# Substitutions in a minibinder against a multidrug transporter

The target was a multidrug transporter from Eubacteriales, possibly a single domain of it.

Target sequence: MDWSKADWKLFCACIGEWQETYIKRLNEQYIEILSGDGLASDKFWKLNQRIQEDKKNLGVKMSLRKPDIALTLVNLLNENVISLDDLNGFSKELQENVKQLKTRLVERE

Starting binder sequence: QKYKEVTFTFYPNASHDEMFEAQYDYLDELKEVDPEAYERARVIFEPPQSPGTRTFTIVIEDDDDQ

This is the structural model for those sequences.
Amino acid sequence: MDWSKADWKLFCACIGEWQETYIKRLNEQYIEILSGDGLASDKFWKLNQRIQEDKKNLGVKMSLRKPDIALTLVNLLNENVISLDDLNGFSKELQENVKQLKTRLVERE
Amino acid sequence: QKYKEVTFTFYPNASHDEMFEAQYDYLDELKEVDPEAYERARVIFEPPQSPGTRTFTIVIEDDDDQ
Repeated sequence: MDWSKADWKLFCACIGEWQETYIKRLNEQYIEILSGDGLASDKFWKLNQRIQEDKKNLGVKMSLRKPDIALTLVNLLNENVISLDDLNGFSKELQENVKQLKTRLVERE
Repeated sequence: QKYKEVTFTFYPNASHDEMFEAQYDYLDELKEVDPEAYERARVIFEPPQSPGTRTFTIVIEDDDDQ
């Protein structure tokens, strides 16, 4: 489905702040890794491994074609990068498609 | 190369609207000139590697590589 320029514009305007908020949460988790019990070297390598894994998360980096907004929003919801309240500004058509895609993914499992 | 990468760089005070319109205009022109490349075009969203950098990047992957 071809989404409107307005939907694409809103996504582009929001994604930077969504990713920043997500990375702030990651940083809090990294602090916990460093603050825990155990060997300093174990913490160092655990942090390195976590950062390498987290760099692949949509809340840190993504690429998408314009038609893929709905699936991307479902993935952001499922990864807790955004919440349903973050969708309020998008068209009703896009919000409904996100709901349908999310329901379809749950039924597959 | 198996893909084409286009990076747009803006002055540090560029507005979000200015950056968006440039991206949108590029994609709109690409769709008219090369529709197959348009269907493969992906916009990259990531934090800037350097503070104060204002860029966006579009990547067009080669389908022949499947």

All structures and effects on binding described here were computed, and none has been tested by experiment.

## Step 1: Tyr24Glu, Arg42Tyr, Gly52Ala

With glutamate in place of Tyr24, tyrosine in place of Arg42 and alanine in place of Gly52, the binder was predicted to bind more weakly than the starting design, which remained the baseline. On the binder's first helix, Tyr24 had packed against target Lys5 and Trp8. Glu24 offered only a hydrogen bond to Trp8, and neighboring Gln23 lost its hold on that ring. Tyr42 kept the arginine's packing partners, while loop position 52 stayed off the interface.

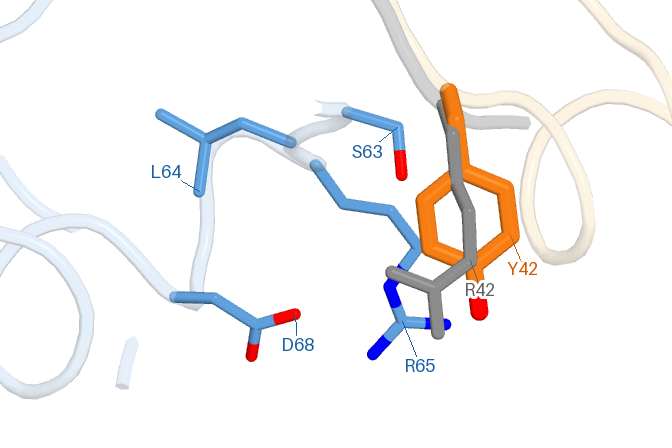
Tyrosine in place of Arg42 near target Ser63, Leu64 and Arg65, with the old side chain gray, the new one orange and target residues blue. Each close-up shows one of several predicted models, with close polar atoms joined by dashes; a bond that most other predictions lack is treated as absent in the text.

## Step 2: His16Gln, Asp17Glu, Phe20Trp, Val43Leu

A large predicted loss followed from glutamine in place of His16, glutamate in place of Asp17, tryptophan in place of Phe20 and leucine in place of Val43. No reliable complex emerged. In the baseline, Phe20 lay against target Lys5, Trp8, Lys9 and Cys12, Asp17 formed a salt bridge with Lys9, and Val43 also met Trp8. Larger side chains may have crowded this patch.

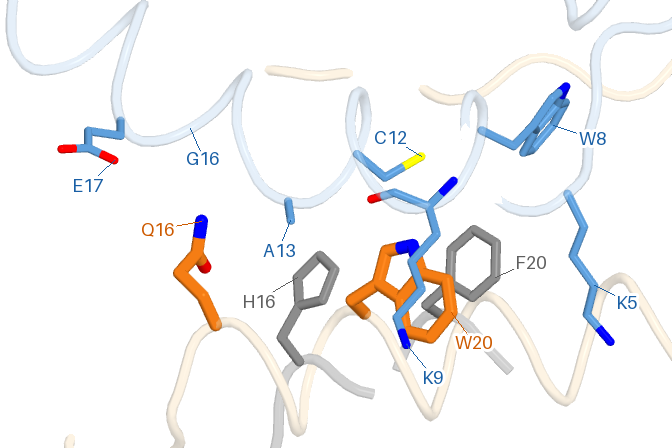
Tryptophan in place of Phe20 and glutamine in place of His16, near target Trp8, Lys9, Cys12 and Ala13.

## Step 3: Phe20Tyr, Val43Ile

Tyrosine in place of Phe20 and isoleucine in place of Val43 were predicted to impair binding. Tyr20 made a backbone hydrogen bond with target Trp8 but no longer packed on it or on Lys5, and binder His16 lost Cys12 and Ala13. Accommodating the hydroxyl may have displaced the ring. Ile43 kept the valine's contacts and also reached target Pro67.

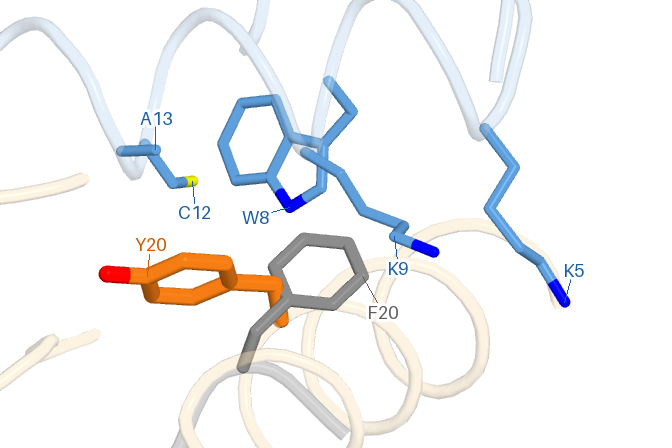
Tyrosine in place of Phe20, near target Lys5, Trp8, Lys9, Cys12 and Ala13.

## Step 4: Phe20Lys, Tyr38Trp, Ala41Ile, Arg42Lys

This variant had lysine in place of Phe20, tryptophan in place of Tyr38, isoleucine in place of Ala41 and lysine in place of Arg42. It was predicted to bind far more weakly, and its placement was uncertain. Tyr38 and Ala41 had only grazed the target. Trading the Phe20 ring for a positive charge beside target Lys5 and Lys9 was a plausible, though unisolated, cause.

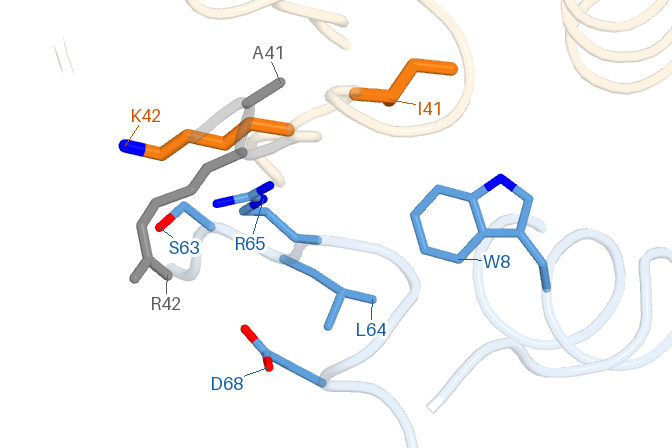
Lysine in place of Arg42 and isoleucine in place of Ala41, near target Ser63, Leu64 and Arg65.

## Step 5: Ile44Arg, Phe45Glu, Glu46Tyr

Arginine in place of Ile44, glutamate in place of Phe45 and tyrosine in place of Glu46 were predicted to impair binding severely. The model found no dependable pose. Phe45, on the binder's second strand, had nestled among target Trp8, Phe11, Cys12, Ile15, Met62 and Leu64, a hydrophobic pocket likely to be hostile to a carboxylate. The substitutions also removed Glu46's salt bridge partnership with target Lys61.

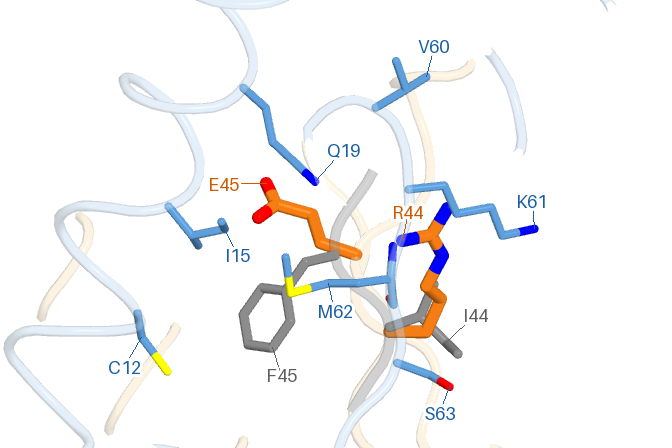
Glutamate in place of Phe45 and arginine in place of Ile44, overlaid on the baseline pose near target Ile15, Met62 and Ser63.

## Step 6: Glu21Asp, Arg42Met, Phe45Leu, Pro47Ser

Combining aspartate in place of Glu21, methionine in place of Arg42, leucine in place of Phe45 and serine in place of Pro47 brought a steep predicted loss. With no trustworthy complex, the cause stayed unresolved. Besides shrinking the residue in the pocket, the step altered Glu21, which had paired with target Lys5, and Pro47, which had rested on target Ile23.

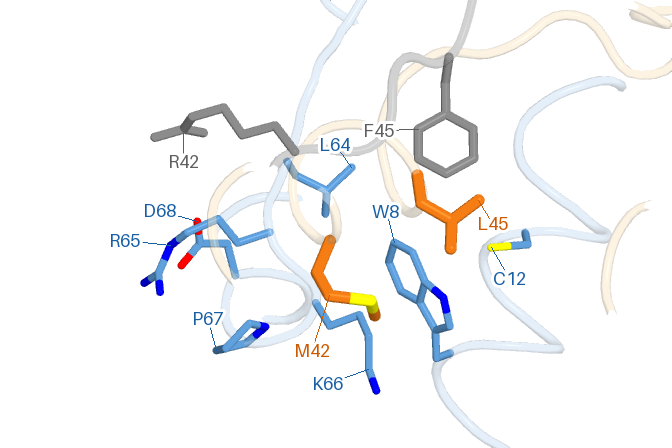
Leucine in place of Phe45 and methionine in place of Arg42, overlaid on the baseline pose near target Trp8, Leu64 and Arg65.

## Step 7: Tyr24Ile, Arg42Tyr

The binder with isoleucine in place of Tyr24 and tyrosine in place of Arg42 was predicted to bind much more weakly. Ile24 touched target Lys5 but not Trp8, and Tyr42 lost Leu64. Salt bridges from binder Asp17 and Glu21 disappeared while Asp28 gained one with Lys5, suggesting that the helix sat differently.

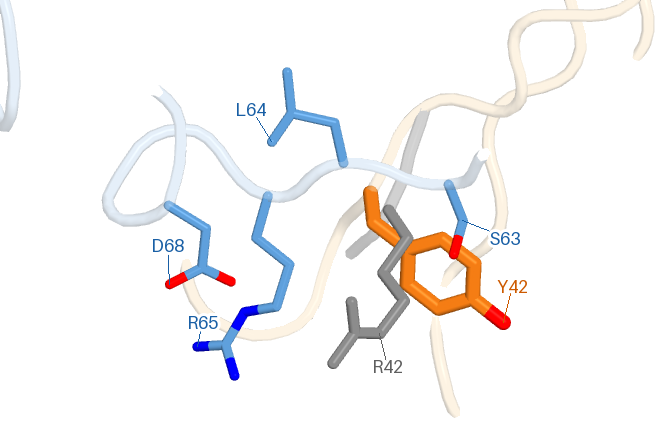
Tyrosine in place of Arg42, near target Ser63, Leu64, Arg65 and Asp68.

## Step 8: Val43Phe, Pro47Leu

Phenylalanine in place of Val43, together with leucine in place of Pro47, gave a predicted loss. Phe43 preserved the packing on target Trp8 and the backbone pairing with Leu64. Leu47 met target Gly16, Gln19 and Glu20 instead of Ile23, more polar company for a nonpolar side chain. Binder Glu39 also lost its bonds to target Arg65.

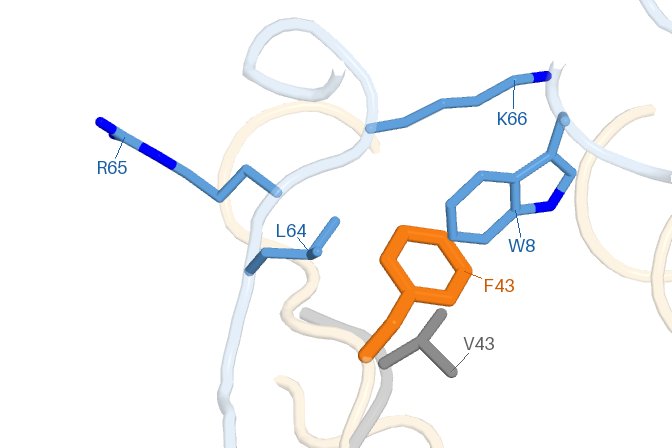
Phenylalanine in place of Val43, near target Trp8, Leu64, Arg65 and Lys66.

## Step 9: His16Glu, Phe20Gln

Binding was predicted to be greatly impaired by glutamate in place of His16 and glutamine in place of Phe20. Glu16 made no lasting contact, and Gln20 retained target Lys9 and Cys12 but lost Lys5 and Trp8. A flexible amide was probably a poor replacement for the ring's broad nonpolar face.

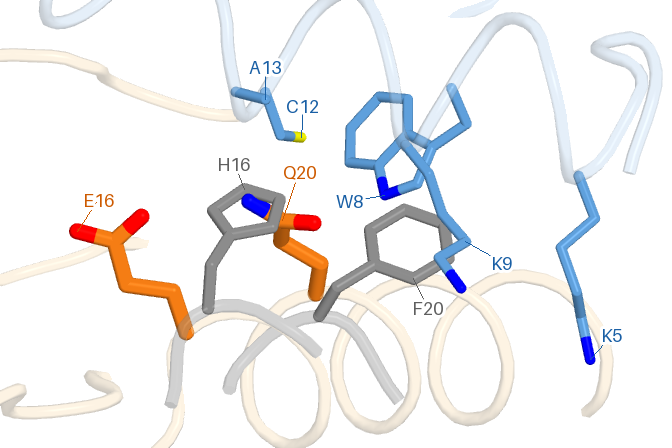
Glutamine in place of Phe20 and glutamate in place of His16, near target Trp8, Lys9, Cys12 and Ala13.

## Step 10: Glu32Arg, Ile44Val, Thr55Phe

With arginine in place of Glu32, valine in place of Ile44 and phenylalanine in place of Thr55, the binder was predicted to bind more tightly and became the baseline. The contacts did not explain why. Positions 32 and 55, on the first helix and third strand, stayed clear of the target. Val44 only brushed target Lys61, Met62 and Ser63, whereas Ile44 had packed on Ser63.

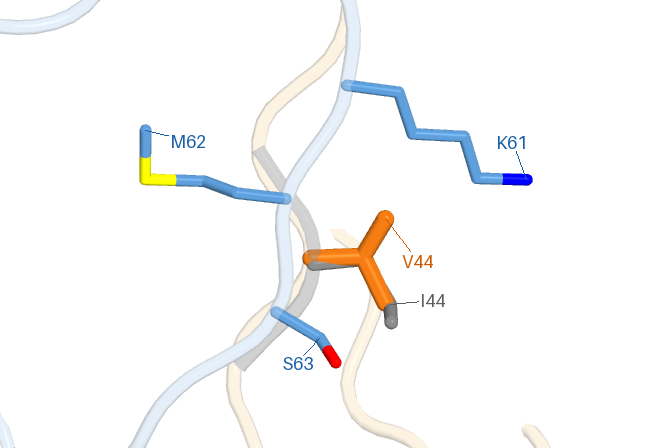
Valine in place of Ile44, near target Lys61, Met62 and Ser63.

## Step 11: Ala22Val, Gln23Arg, Tyr24Glu, Arg42Tyr

Valine in place of Ala22, arginine in place of Gln23, glutamate in place of Tyr24 and tyrosine in place of Arg42 produced a large predicted loss. Gln23 had both packed on and hydrogen-bonded to target Trp8, but Arg23 lay against Cys12 instead. Glu24 again exchanged packing for a hydrogen bond, so the tryptophan was probably less well covered. Val22 made no lasting contact.

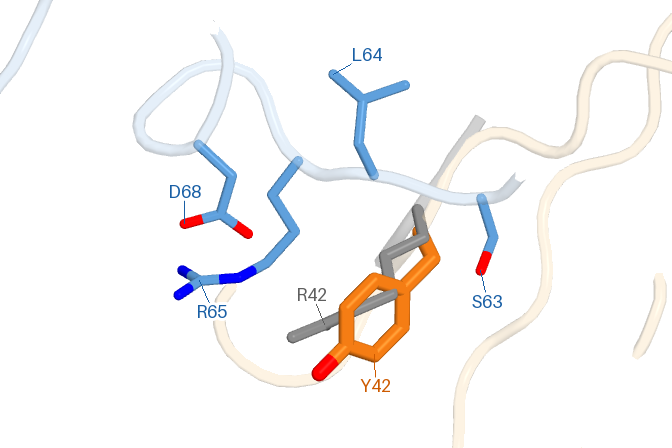
Tyrosine in place of Arg42, beside target Ser63, Leu64 and Arg65.

## Step 12: Phe20Val, Phe45Tyr, Glu46Ile

Far weaker binding was predicted for valine in place of Phe20, tyrosine in place of Phe45 and isoleucine in place of Glu46. The smaller Val20 no longer reached target Lys5. Tyr45 stayed in the pocket but lost Trp8 and the backbone hydrogen bond to Gln19, perhaps because its hydroxyl fitted poorly. Uncharged Ile46 could not keep the salt bridge to target Lys61.

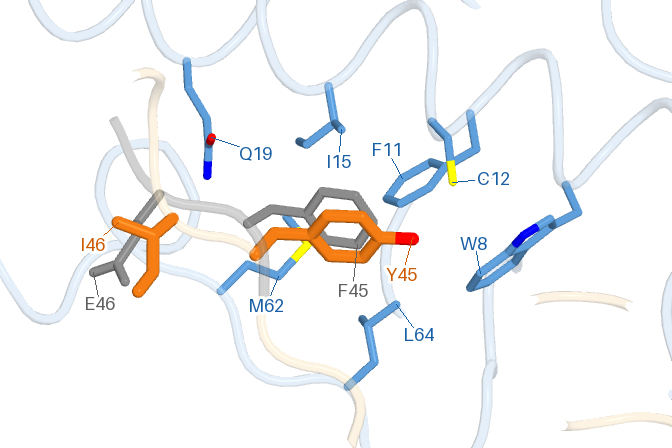
Tyrosine in place of Phe45 and isoleucine in place of Glu46, near target Trp8, Ile15, Gln19 and Met62.

## Step 13: Ser50Asp, Glu61Pro

Aspartate in place of Ser50 and proline in place of Glu61 left predicted binding essentially unchanged, and neither was retained at this step. These binder positions, in a loop and the third strand, had no persistent target contact before or after.

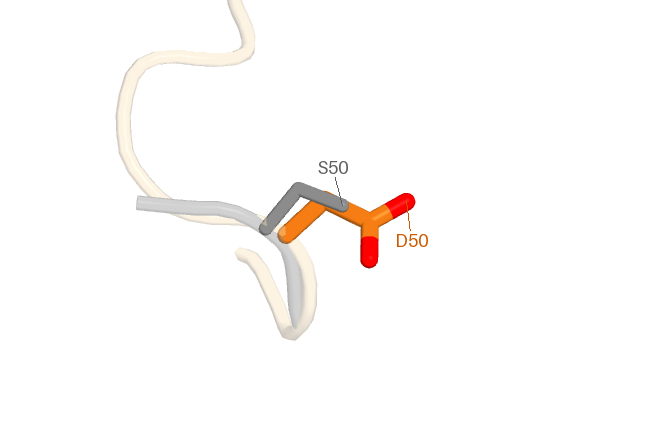
Aspartate in place of Ser50, with no target residue close enough to show.

## Step 14: Glu39Asp, Val43Ile, Glu46Phe, Pro47Ala

A variant carrying aspartate in place of Glu39, isoleucine in place of Val43, phenylalanine in place of Glu46 and alanine in place of Pro47 was predicted to bind much more weakly. On the second helix, Asp39 paired with target Lys66 rather than Arg65. Ile43 behaved like the valine. Phe46 packed on target Lys61 without complementing its charge, and Ala47 traded Ile23 packing for backbone hydrogen bonds with Gln19 and Val60, which apparently did not compensate.

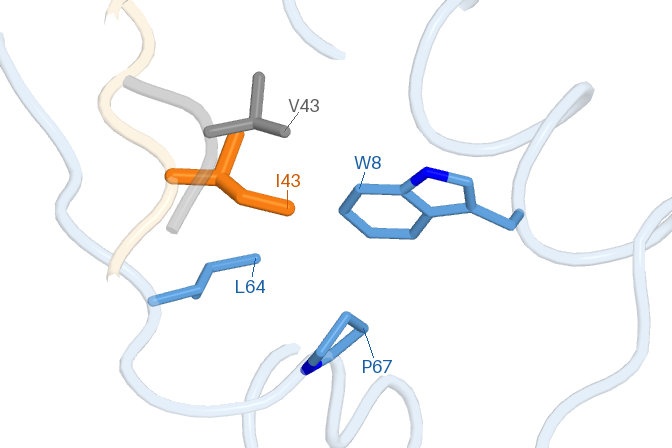
Isoleucine in place of Val43, near target Trp8, Leu64 and Pro67.

## Step 15: Glu39Ala, Phe45Val, Glu46Leu

Alanine in place of Glu39, valine in place of Phe45 and leucine in place of Glu46 were predicted to impair binding sharply. The salt bridges to target Arg65 and Lys61 vanished. Val45 kept its backbone hydrogen bonds but packed only on Ile15, so both charge pairing and pocket filling suffered.

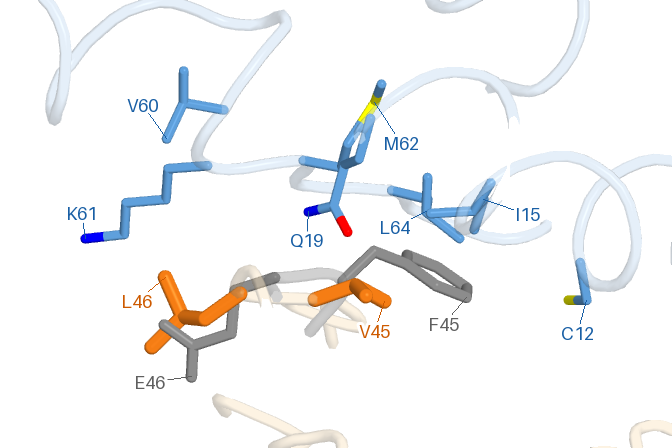
Valine in place of Phe45 and leucine in place of Glu46, near target Ile15, Lys61 and Met62.

## Step 16: Pro12Arg, His16Asn, Tyr24Gln, Glu61Pro

Arginine in place of Pro12, asparagine in place of His16, glutamine in place of Tyr24 and proline in place of Glu61 gave a predicted gain, and all entered the baseline. Asn16 packed on target Ala13, which the histidine had by then only skimmed. Gln24 kept Lys5 but released Trp8, and binder Glu21 lost its salt bridge, so neither interaction appeared essential. Along the strand, Val44 settled against target Lys61 and Ser63. Binder Arg12 and Pro61 stayed off the interface, and no single substitution could be credited.

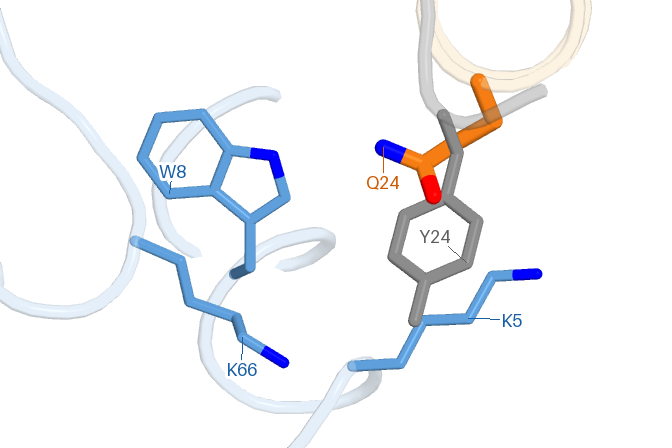
Glutamine in place of Tyr24, near target Lys5, Trp8 and Lys66.

## Step 17: Arg42Tyr, Phe45Ile

Tyrosine in place of Arg42 and isoleucine in place of Phe45 led to a major predicted loss. Tyr42 shifted its packing from target Leu64 to Ser63 while keeping Arg65. Like valine earlier, Ile45 preserved the backbone bonds but reached only Ile15, suggesting that strand pairing could not make up for an underfilled pocket.

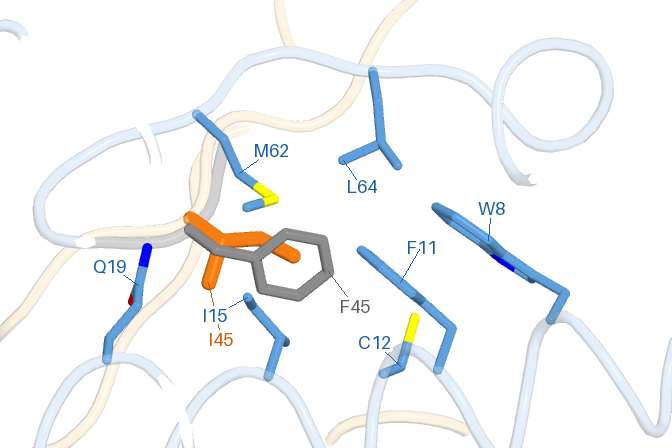
Isoleucine in place of Phe45, near target Trp8, Phe11, Ile15, Met62 and Leu64.

## Step 18: Ser50Asp, Thr53Ile

The binder with aspartate in place of Ser50 and isoleucine in place of Thr53 was predicted to bind more tightly and became the baseline. Neither position held a steady target contact, so the interface offered no explanation. Isoleucine's preference for strands might have steadied the binder's third strand, but it was never tried alone.

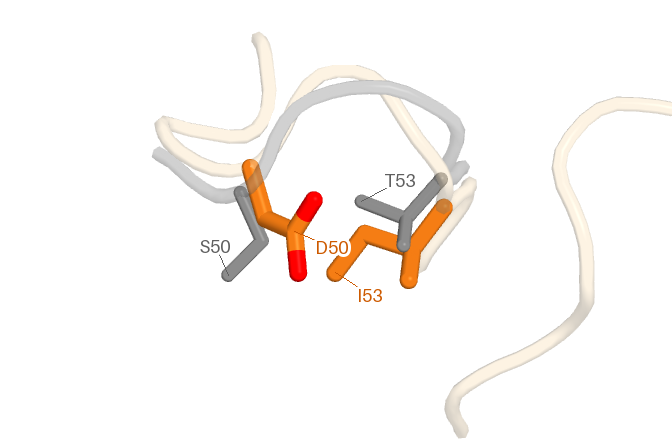
Aspartate in place of Ser50 and isoleucine in place of Thr53, with no target residue near enough to draw.

## Step 19: Arg42Glu, Phe45Leu

Glutamate in place of Arg42 and leucine in place of Phe45 were predicted to impair binding, and the baseline stood. Glu42 removed a like-charge encounter with target Arg65 and hydrogen-bonded to Ser63, but forfeited the arginine's salt bridge with Asp68. Leu45 packed on Ile15 and Met62 and missed the rest of the pocket, again presumably filling it less well than the ring.

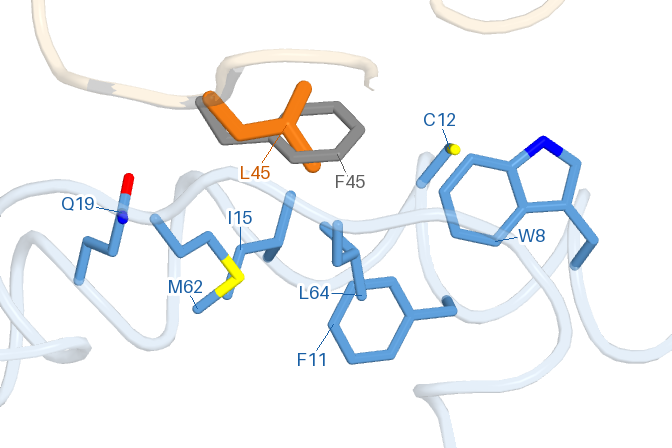
Leucine in place of Phe45, near target Trp8, Phe11, Ile15, Met62 and Leu64.

## The resulting design

The best design combined the substitutions from steps 10, 16 and 18. It had a confidently modeled interface and was predicted to bind far more tightly than the starting binder.

Final binder sequence: QKYKEVTFTFYRNASNDEMFEAQQDYLDELKRVDPEAYERARVVFEPPQDPGIRFFTIVIPDDDDQ

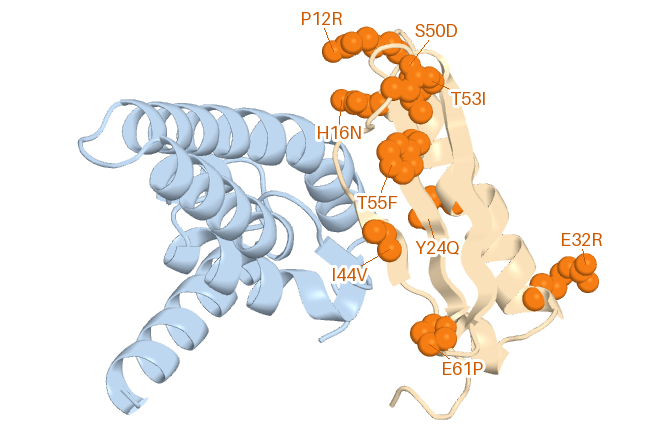
The final complex, with the target pale blue, the binder pale orange and side chains that differ from the start as orange spheres.

## What the predictions favor against this target

The predictions favored phenylalanine at binder position 45, filling the pocket bounded by target Trp8, Phe11, Cys12, Ile15, Met62 and Leu64, and at position 20, against Lys5, Trp8, Lys9 and Cys12. Every variant with a smaller, more polar, charged or larger residue at either site had a predicted loss, although each also carried other substitutions.

Around these rings, the favored binder paired the backbone of Val43 and Phe45 with target Leu64 and Met62, covered Trp8 with Gln23 and compact Val43, and rested Pro47 on Ile23. Acidic Asp17 and Glu46 complemented target Lys9 and Lys61, Glu39 made a backbone hydrogen bond with Arg65, and Arg42 paired with Asp68. Tyrosine at 42 and nonpolar residues at 46 appeared only in variants predicted to bind more weakly, making them choices to avoid.

Predicted gains came with modest side chains at the margins (Asn16, Gln24 and Val44) and with substitutions away from the target, always with both phenylalanines and the strand pairing intact.